Fitting an antibody to a tetratricopeptide repeat protein

A surface that mixes opposite charges, polar groups and a little exposed hydrocarbon is an awkward thing to bind. Every polar group that gets buried gives up water and needs a partner in return. That was the problem posed by a patch of helices and loops on a tetratricopeptide repeat protein from Erysipelothrix aquatica.

Target sequence: MNHFETEISQTRQLLESRAYNQAHHFVSQLIVQNPYAAIPQNLLAVVLDAMGDSELALIHFRIAWILEPQSRVVNYNLSLLDSHFRTKKYALTPADCAVEHTLSSVRLEKHGNVSIIVPIHRSPSLFNR

Starting antibody Fv: VH: QVQLQQSGSELVRPGASVKLSCKASGYTFTDYDMHWVKQRPGQGLEWIGTINPYLGKTYYDEKFKNKATLTVDTSSSTAFMQLSSLTSEDSAVYFCTRSGSSDGDPDDGPYWGQGTLVTVSA VL: QAVVTQESALTTSPGETVTLTCRSSTGAVTKDYYANWVQEKPDHFFTGLIGDTTNRNPGVPARFSGSLIGHKAALTITGAQTEDESVYFCALEHRGRLVFGGGTKLTVL

Structure prediction before any mutation:
Amino acid sequence: MNHFETEISQTRQLLESRAYNQAHHFVSQLIVQNPYAAIPQNLLAVVLDAMGDSELALIHFRIAWILEPQSRVVNYNLSLLDSHFRTKKYALTPADCAVEHTLSSVRLEKHGNVSIIVPIHRSPSLFNR
Amino acid sequence: QVQLQQSGSELVRPGASVKLSCKASGYTFTDYDMHWVKQRPGQGLEWIGTINPYLGKTYYDEKFKNKATLTVDTSSSTAFMQLSSLTSEDSAVYFCTRSGSSDGDPDDGPYWGQGTLVTVSA
Amino acid sequence: QAVVTQESALTTSPGETVTLTCRSSTGAVTKDYYANWVQEKPDHFFTGLIGDTTNRNPGVPARFSGSLIGHKAALTITGAQTEDESVYFCALEHRGRLVFGGGTKLTVL
């Protein structure tokens, strides 16, 4: 079973080194080798967004979502892409999804007897489509 | 020894265009983005735009998206910036500067060209 | 868009330690912003000093160091020299975009 653990690790190292062109090449070859896997598409989207191409990143996040609609990682990343945060940390693994750490970062706003969920980081975490 | 060598100064008429060059050496040209920067006295440094030589992708500050056009020639390791419809506001020194990275190369930090003076004179 | 803020001017004396700071309007400066420090010498001569927050370029004297202090990038000159009198810019790079601070004029008297 291929979980892409080594490939995710390599992509993370390249992103941390700002070797974006190498990351793009590496993940592009991973997609060629695994055209129906969602993880390579999610990796390419993260690389593209780090390079500043958010429009193309969205396309690849959506391709990943089509391939694996229940992916926690892909759904988390889609919710961040449309946020107003200038600094976003997209997830490469489920462990990167900071939602559980940010549950203390979500609060209820009371409007009379009605409560709504508000992200503490002031990002609208709701994601449309 | 990373080096960015820019083209010589330009004296141009209003309404004309000018194409500036930045020749890179001492590193793999396609591995790093190239930025272009404008400096006028008292205005500080303004980022104009960035080009990725690997993908050819360009990014512009909104102020410059209808003024500047960034290109590269990877066979000569040269970046270009064309400035169009020149006015007196375009009189400045223009720099190319290479992105830094952190992949462990001794020369990963930022490097700057020597600048090109553009004077737009009626 | 992000605004990057630096001290407009600082004065020090030879042998003293001085710290220049670089703050972003959008939040804390972290390693993700690849903070760079650049020295402008007379006649528009720019020399890269520090990349990736802490990494000195080759040939840059060891008295120059980069760090994160609190929520800001910082350039520290330990034992300032008269030749260090210059304008110092910080730049933050993120998603293919580069944002400069206004520059700090350092006077060494």

All structures and binding changes here came from computation, and none from the lab. Antibody residues carry H: or L: for the heavy or light chain, numbered sequentially along each, while unprefixed residues belong to the target. Each candidate was built on the best design so far, the template, and replaced it only if it ranked higher.

The first candidate carried L:Tyr34→Gln/L:Arg95→Lys. The starting design had no reliable pose, so neither old residue had contacts to report. With these mutations, the binder was predicted to grip the target better, and it became the template. L:Gln34 lay against Arg18, while L:Lys95 touched Gly52 and formed a salt bridge with Asp49. Either contact could have helped settle the pose.

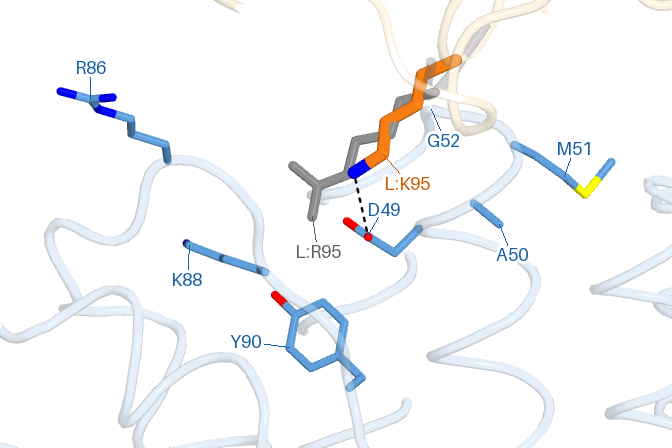
L:Arg95→Lys near Asp49 and Gly52, with the old side chain gray, the new one orange and target residues blue. Dashes in these pictures mark polar contacts in a single prediction; the text counts only contacts that most of the models share.

L:Gln34→Tyr/L:Lys95→Asn changed the same two residues, the partners of Arg18 and Asp49. Predicted recognition deteriorated sharply, and no dependable pose remained. Neutral asparagine cannot make a salt bridge, though the returning tyrosine may share the blame.

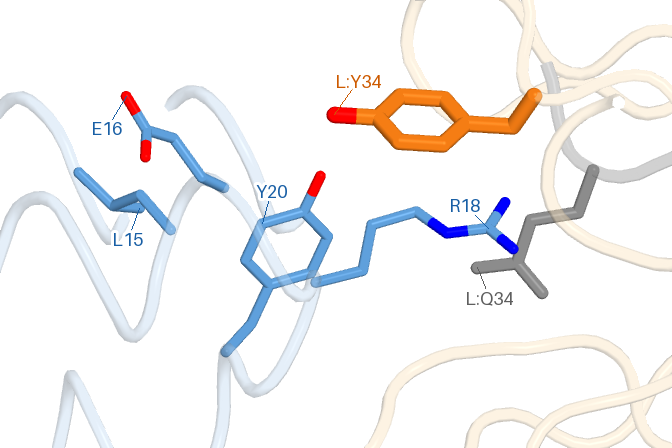
L:Gln34→Tyr beside Glu16, Arg18 and Tyr20.

H:Asp103→Phe/L:Gly96→Ala altered a residue in each chain's third binding loop. The aspartate had grazed Ser17 and Gln22, and the glycine had grazed Met51. This variant was computed to be much the stronger binder and became the template. H:Phe103 rested on Ala19, while L:Ala96 still only brushed Met51. Covering alanine's methyl group with a nonpolar ring plausibly helped, although the two mutations were never separated.

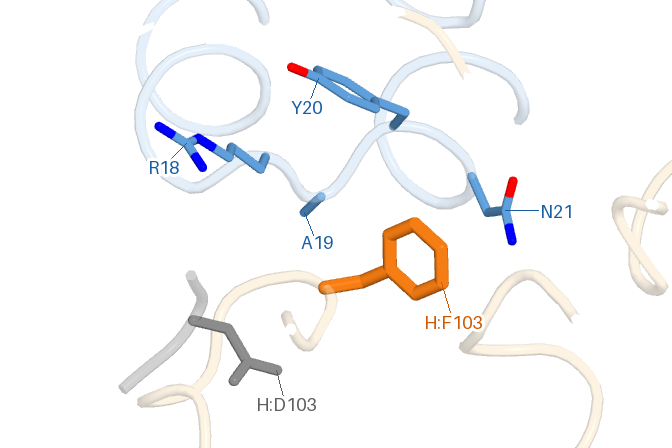
H:Asp103→Phe near Ala19, with the old binder laid onto the new pose.

H:Lys57→Tyr/L:Lys95→Arg replaced the lysines that paired with Asp53 and Asp49. When it was applied, modelled contact with the target weakened greatly. H:Tyr57 merely skimmed Leu48, Asp53 and Leu56, and L:Arg95 kept its salt bridge but left Gly52. Losing the charge opposite Asp53 was a likely cost, and arginine's broader tip may also have fitted less well.

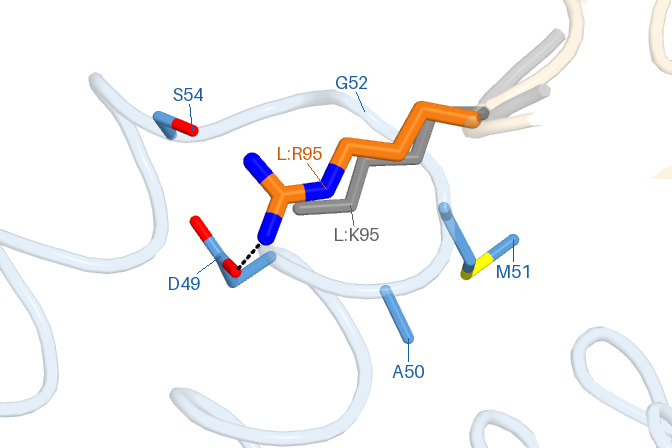
L:Lys95→Arg near Asp49 and Gly52.

In H:Leu55→Gln/L:Asp52→Glu, the old leucine had nestled against His24 and Met51, and the aspartate had paired with Arg18. With these changes, the predicted grip was far worse, and the antibody could not be placed with confidence. Glutamine may have been too polar for that spot, or glutamate too long despite keeping the charge.

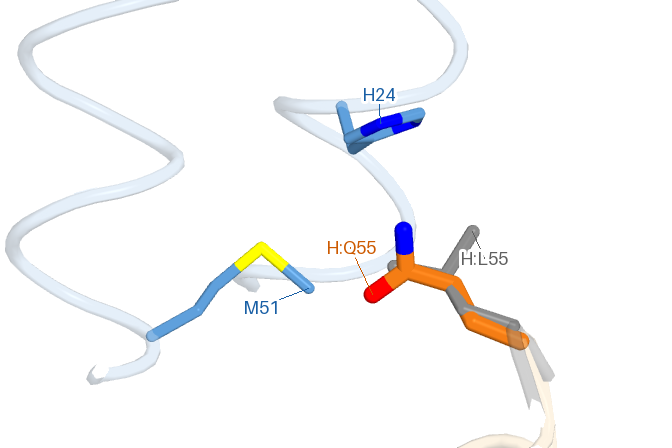
H:Leu55→Gln beside His24 and Met51.

L:Asp32→Ser/L:Lys95→Tyr exchanged a residue at the edge of Arg18 and the lysine facing Asp49. Recognition was expected to deteriorate badly, and no clear pose emerged. Both mutations removed a charge, so weaker electrostatic pairing was a reasonable suspect.

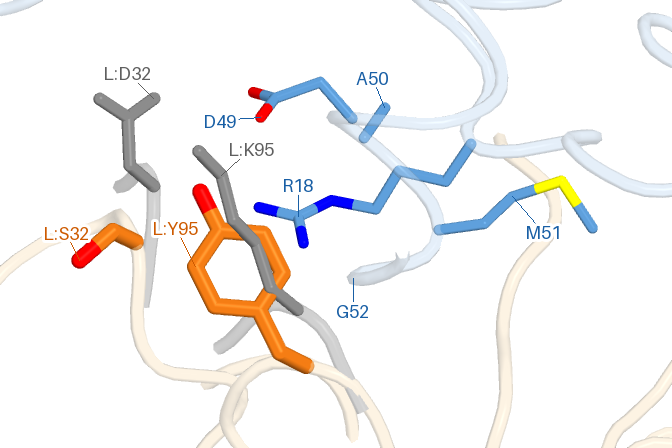
L:Asp32→Ser/L:Lys95→Tyr near Arg18, Asp49 and Gly52.

H:Tyr54→Leu/L:Asp52→Ser replaced a ring lying against Asn21 and His24, along with the acidic partner of Arg18. The variant was predicted to be much the weaker binder, with no settled pose. It had probably given up useful packing and an ion pair at once.

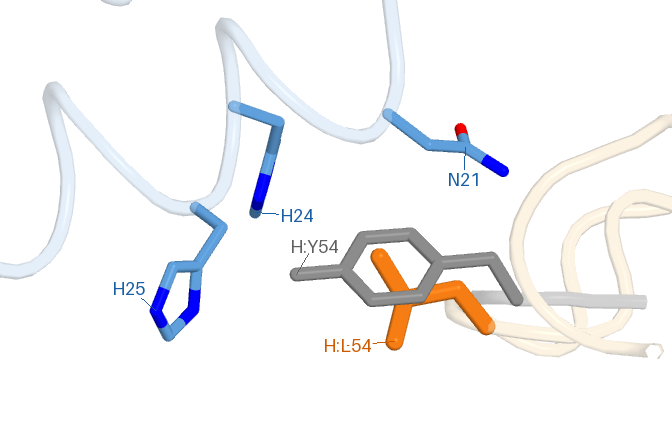
H:Tyr54→Leu beside Asn21, His24 and His25.

H:Phe103→Leu/L:Lys95→Tyr changed the residues facing Ala19 and Asp49. When it was applied, computed contact weakened severely. H:Leu103 still reached Ala19 and added Ser17, while L:Tyr95 lay on Asp49 and Ala50 without a salt bridge. Elsewhere, H:Tyr54 gained a hydrogen bond to His24 and contact with His25, and H:Lys57 lost its packing on Asp53. The new contacts apparently could not make up for the lost charge, the lost phenyl ring, or both.

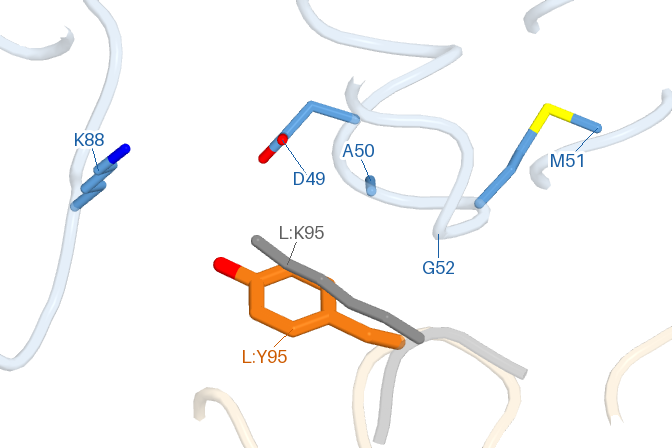
L:Lys95→Tyr near Asp49, Ala50 and Gly52.

H:Tyr54→Asn/H:Gly104→Asp altered the tyrosine on Asn21 and His24 and a glycine with no steady target contact. With this pair, the binder was predicted to grip far worse. H:Asn54 reached Asn21 but not His24, and H:Asp104 found no lasting partner. Asparagine was probably too small to span both residues, and the loop may have needed glycine's flexibility.

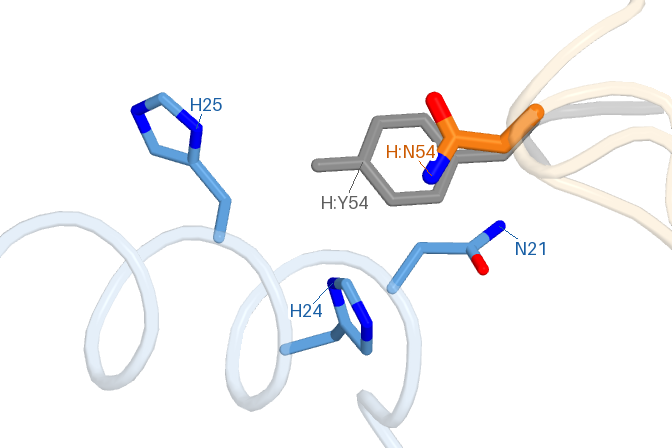
H:Tyr54→Asn beside Asn21, His24 and His25.

H:Asp31→Arg/H:Gly104→Pro reversed a charge that just brushed Asn21 and replaced the same glycine. Modelled recognition deteriorated steeply, leaving no trustworthy pose. Such sparse contacts did not explain the drop, though proline might have distorted the loop next to H:Phe103.

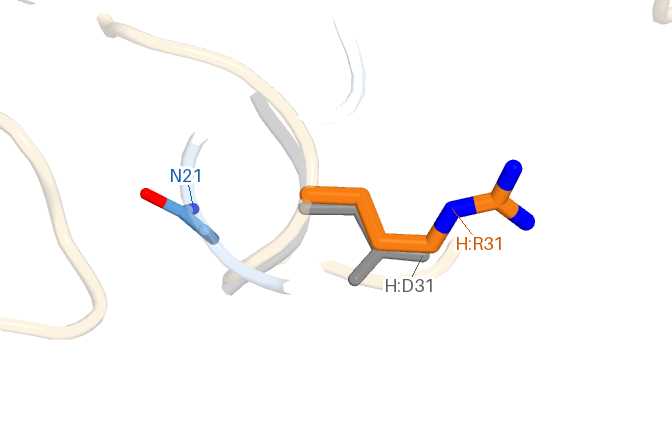
H:Asp31→Arg near Asn21, with the variant laid onto the template's pose.

H:Tyr54→Gly/H:Phe103→Trp removed the ring on Asn21 and His24 and enlarged the one on Ala19. This variant was computed to be far weaker and had no reliable placement. Glycine left no side chain to pack with, a likely cost whatever the tryptophan did.

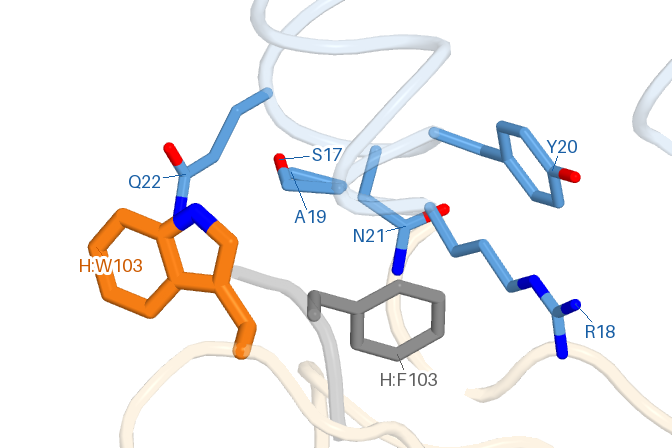
H:Phe103→Trp near Ser17, Ala19 and Gln22, with the variant laid onto the template's pose.

H:Tyr54→His/H:Tyr59→Ile changed that tyrosine again, plus another that touched Gly52 and hydrogen-bonded to the backbone of Met51. When it was applied, predicted contact weakened greatly and the pose became uncertain. Isoleucine had no hydroxyl to offer the backbone, and histidine's smaller ring may have been a poor substitute.

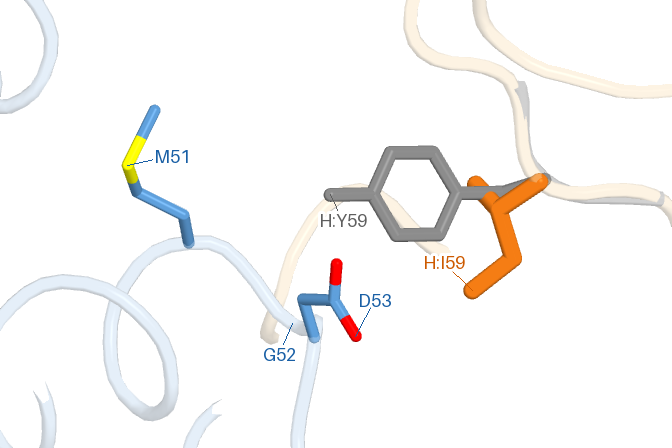
H:Tyr59→Ile near Met51, Gly52 and Asp53, with the variant laid onto the template's pose.

H:Lys57→Arg/H:Phe103→Trp enlarged the partners of Asp53 and Ala19. With these mutations, the expected grip was worse. H:Arg57 kept the salt bridge but lost the packing, and H:Tyr59 now touched and hydrogen-bonded to Asp53. H:Trp103 spread over Ser17, Ala19 and Gln22, with a hydrogen bond to Ser17. The richer contacts did not account for the decline, but extra bulk may have strained the fit.

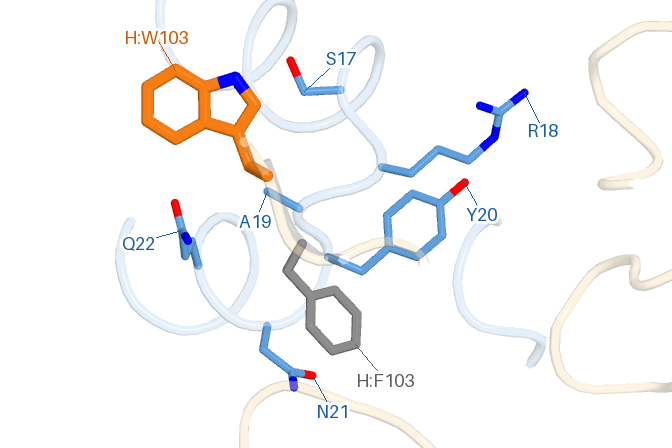
H:Phe103→Trp near Ser17, Ala19 and Gln22.

H:Asp33→Asn/H:Ser99→Ala changed two residues that had no steady contact with the target. Predicted recognition improved, and this candidate became the template. Neither new residue made steady contact either, but H:Tyr54 gained a hydrogen bond to His24, while H:Lys57 lost its packing on Asp53. Both shifts had also appeared in a much poorer candidate, so the benefit may have come indirectly, through loop shape or the removal of a charge.

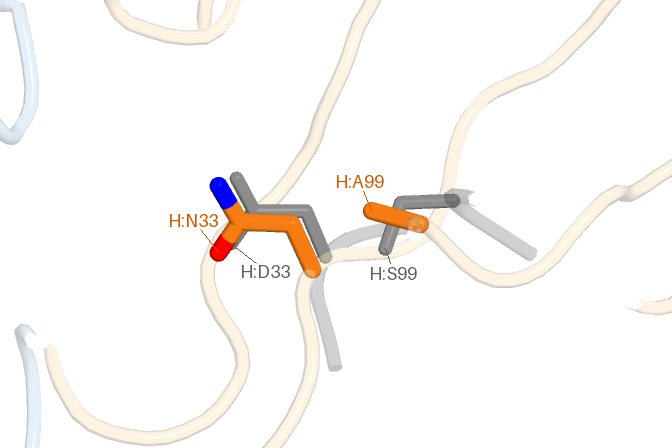
H:Asp33→Asn/H:Ser99→Ala, with no target residue close enough to draw.

H:Tyr54→Leu/L:Lys31→Trp replaced the tyrosine, now hydrogen-bonded to His24, and a lysine whose backbone bonded to Arg18. The variant was modelled as the weaker binder. H:Leu54 held on to Asn21 alone. L:Trp31 kept the backbone bond, but neighboring L:Asp32 lost a salt bridge with Lys89. Either loss could have mattered.

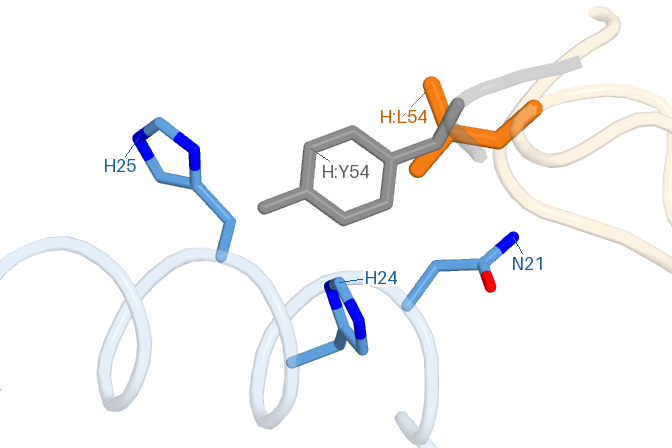
H:Tyr54→Leu beside Asn21, His24 and His25.

H:Ser102→Ala/L:Lys31→Phe changed that lysine and a serine that lay on Ser17, joined to it by a backbone-to-backbone hydrogen bond. When it was applied, computed contact weakened. H:Ala102 stayed against Ser17 but lost the bond, suggesting a shift in the loop. L:Phe31 kept its backbone bond to Arg18, yet the bridge from L:Asp32 to Lys89 vanished again, hinting that a bulky ring at L:31 disturbed its neighbor.

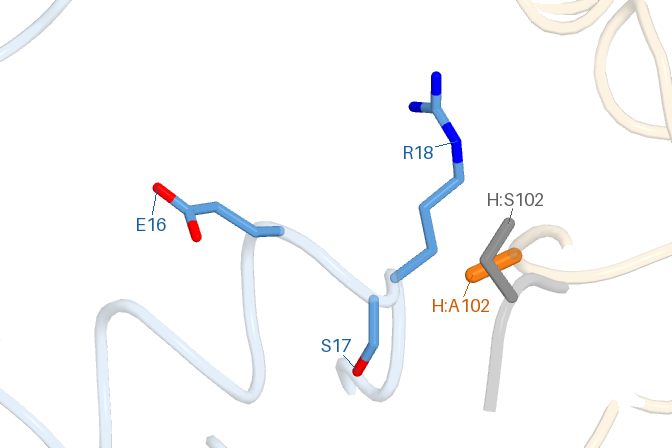
H:Ser102→Ala beside Glu16, Ser17 and Arg18.

The best design overall carried H:Asp33→Asn/H:Ser99→Ala/H:Asp103→Phe and L:Tyr34→Gln/L:Arg95→Lys/L:Gly96→Ala. It was predicted to bind far better than the start, with a confidently modelled interface.

Final sequence: VH: QVQLQQSGSELVRPGASVKLSCKASGYTFTDYNMHWVKQRPGQGLEWIGTINPYLGKTYYDEKFKNKATLTVDTSSSTAFMQLSSLTSEDSAVYFCTRAGSSFGDPDDGPYWGQGTLVTVSA VL: QAVVTQESALTTSPGETVTLTCRSSTGAVTKDYQANWVQEKPDHFFTGLIGDTTNRNPGVPARFSGSLIGHKAALTITGAQTEDESVYFCALEHKARLVFGGGTKLTVL

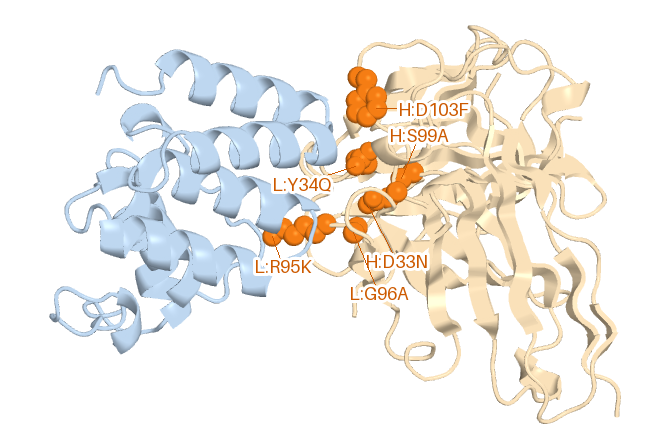
The final complex, with the target pale blue, the binder pale orange and side chains that differ from the start as orange spheres.

Because mutations always came in pairs, each single preference remains an inference. The predictions favored answering this target's charges one by one: lysines at L:95 and H:57 for Asp49 and Asp53, and aspartates at L:52 and L:32 for Arg18 and Lys89, with L:Gln34 also lying against Arg18.

They also favored well-sized rings and nonpolar side chains: phenylalanine at H:103 over Ala19, tyrosine at H:54 across Asn21 and His24, leucine at H:55 against His24 and Met51, and tyrosine at H:59 to reach the Met51 backbone. H:Ser102 held Ser17, H:Thr30 and H:Asn52 hydrogen-bonded to Asn21, and L:Thr26 and L:Tyr33 met Arg86.

The changes to avoid, by these predictions, were neutralizing the paired charges, shrinking H:Tyr54, replacing H:Gly104 and putting a large ring at L:31. Even candidates with conservative swaps, such as arginine for lysine or tryptophan for phenylalanine, fell behind, so the site appeared to reward the right size as well as the right chemistry.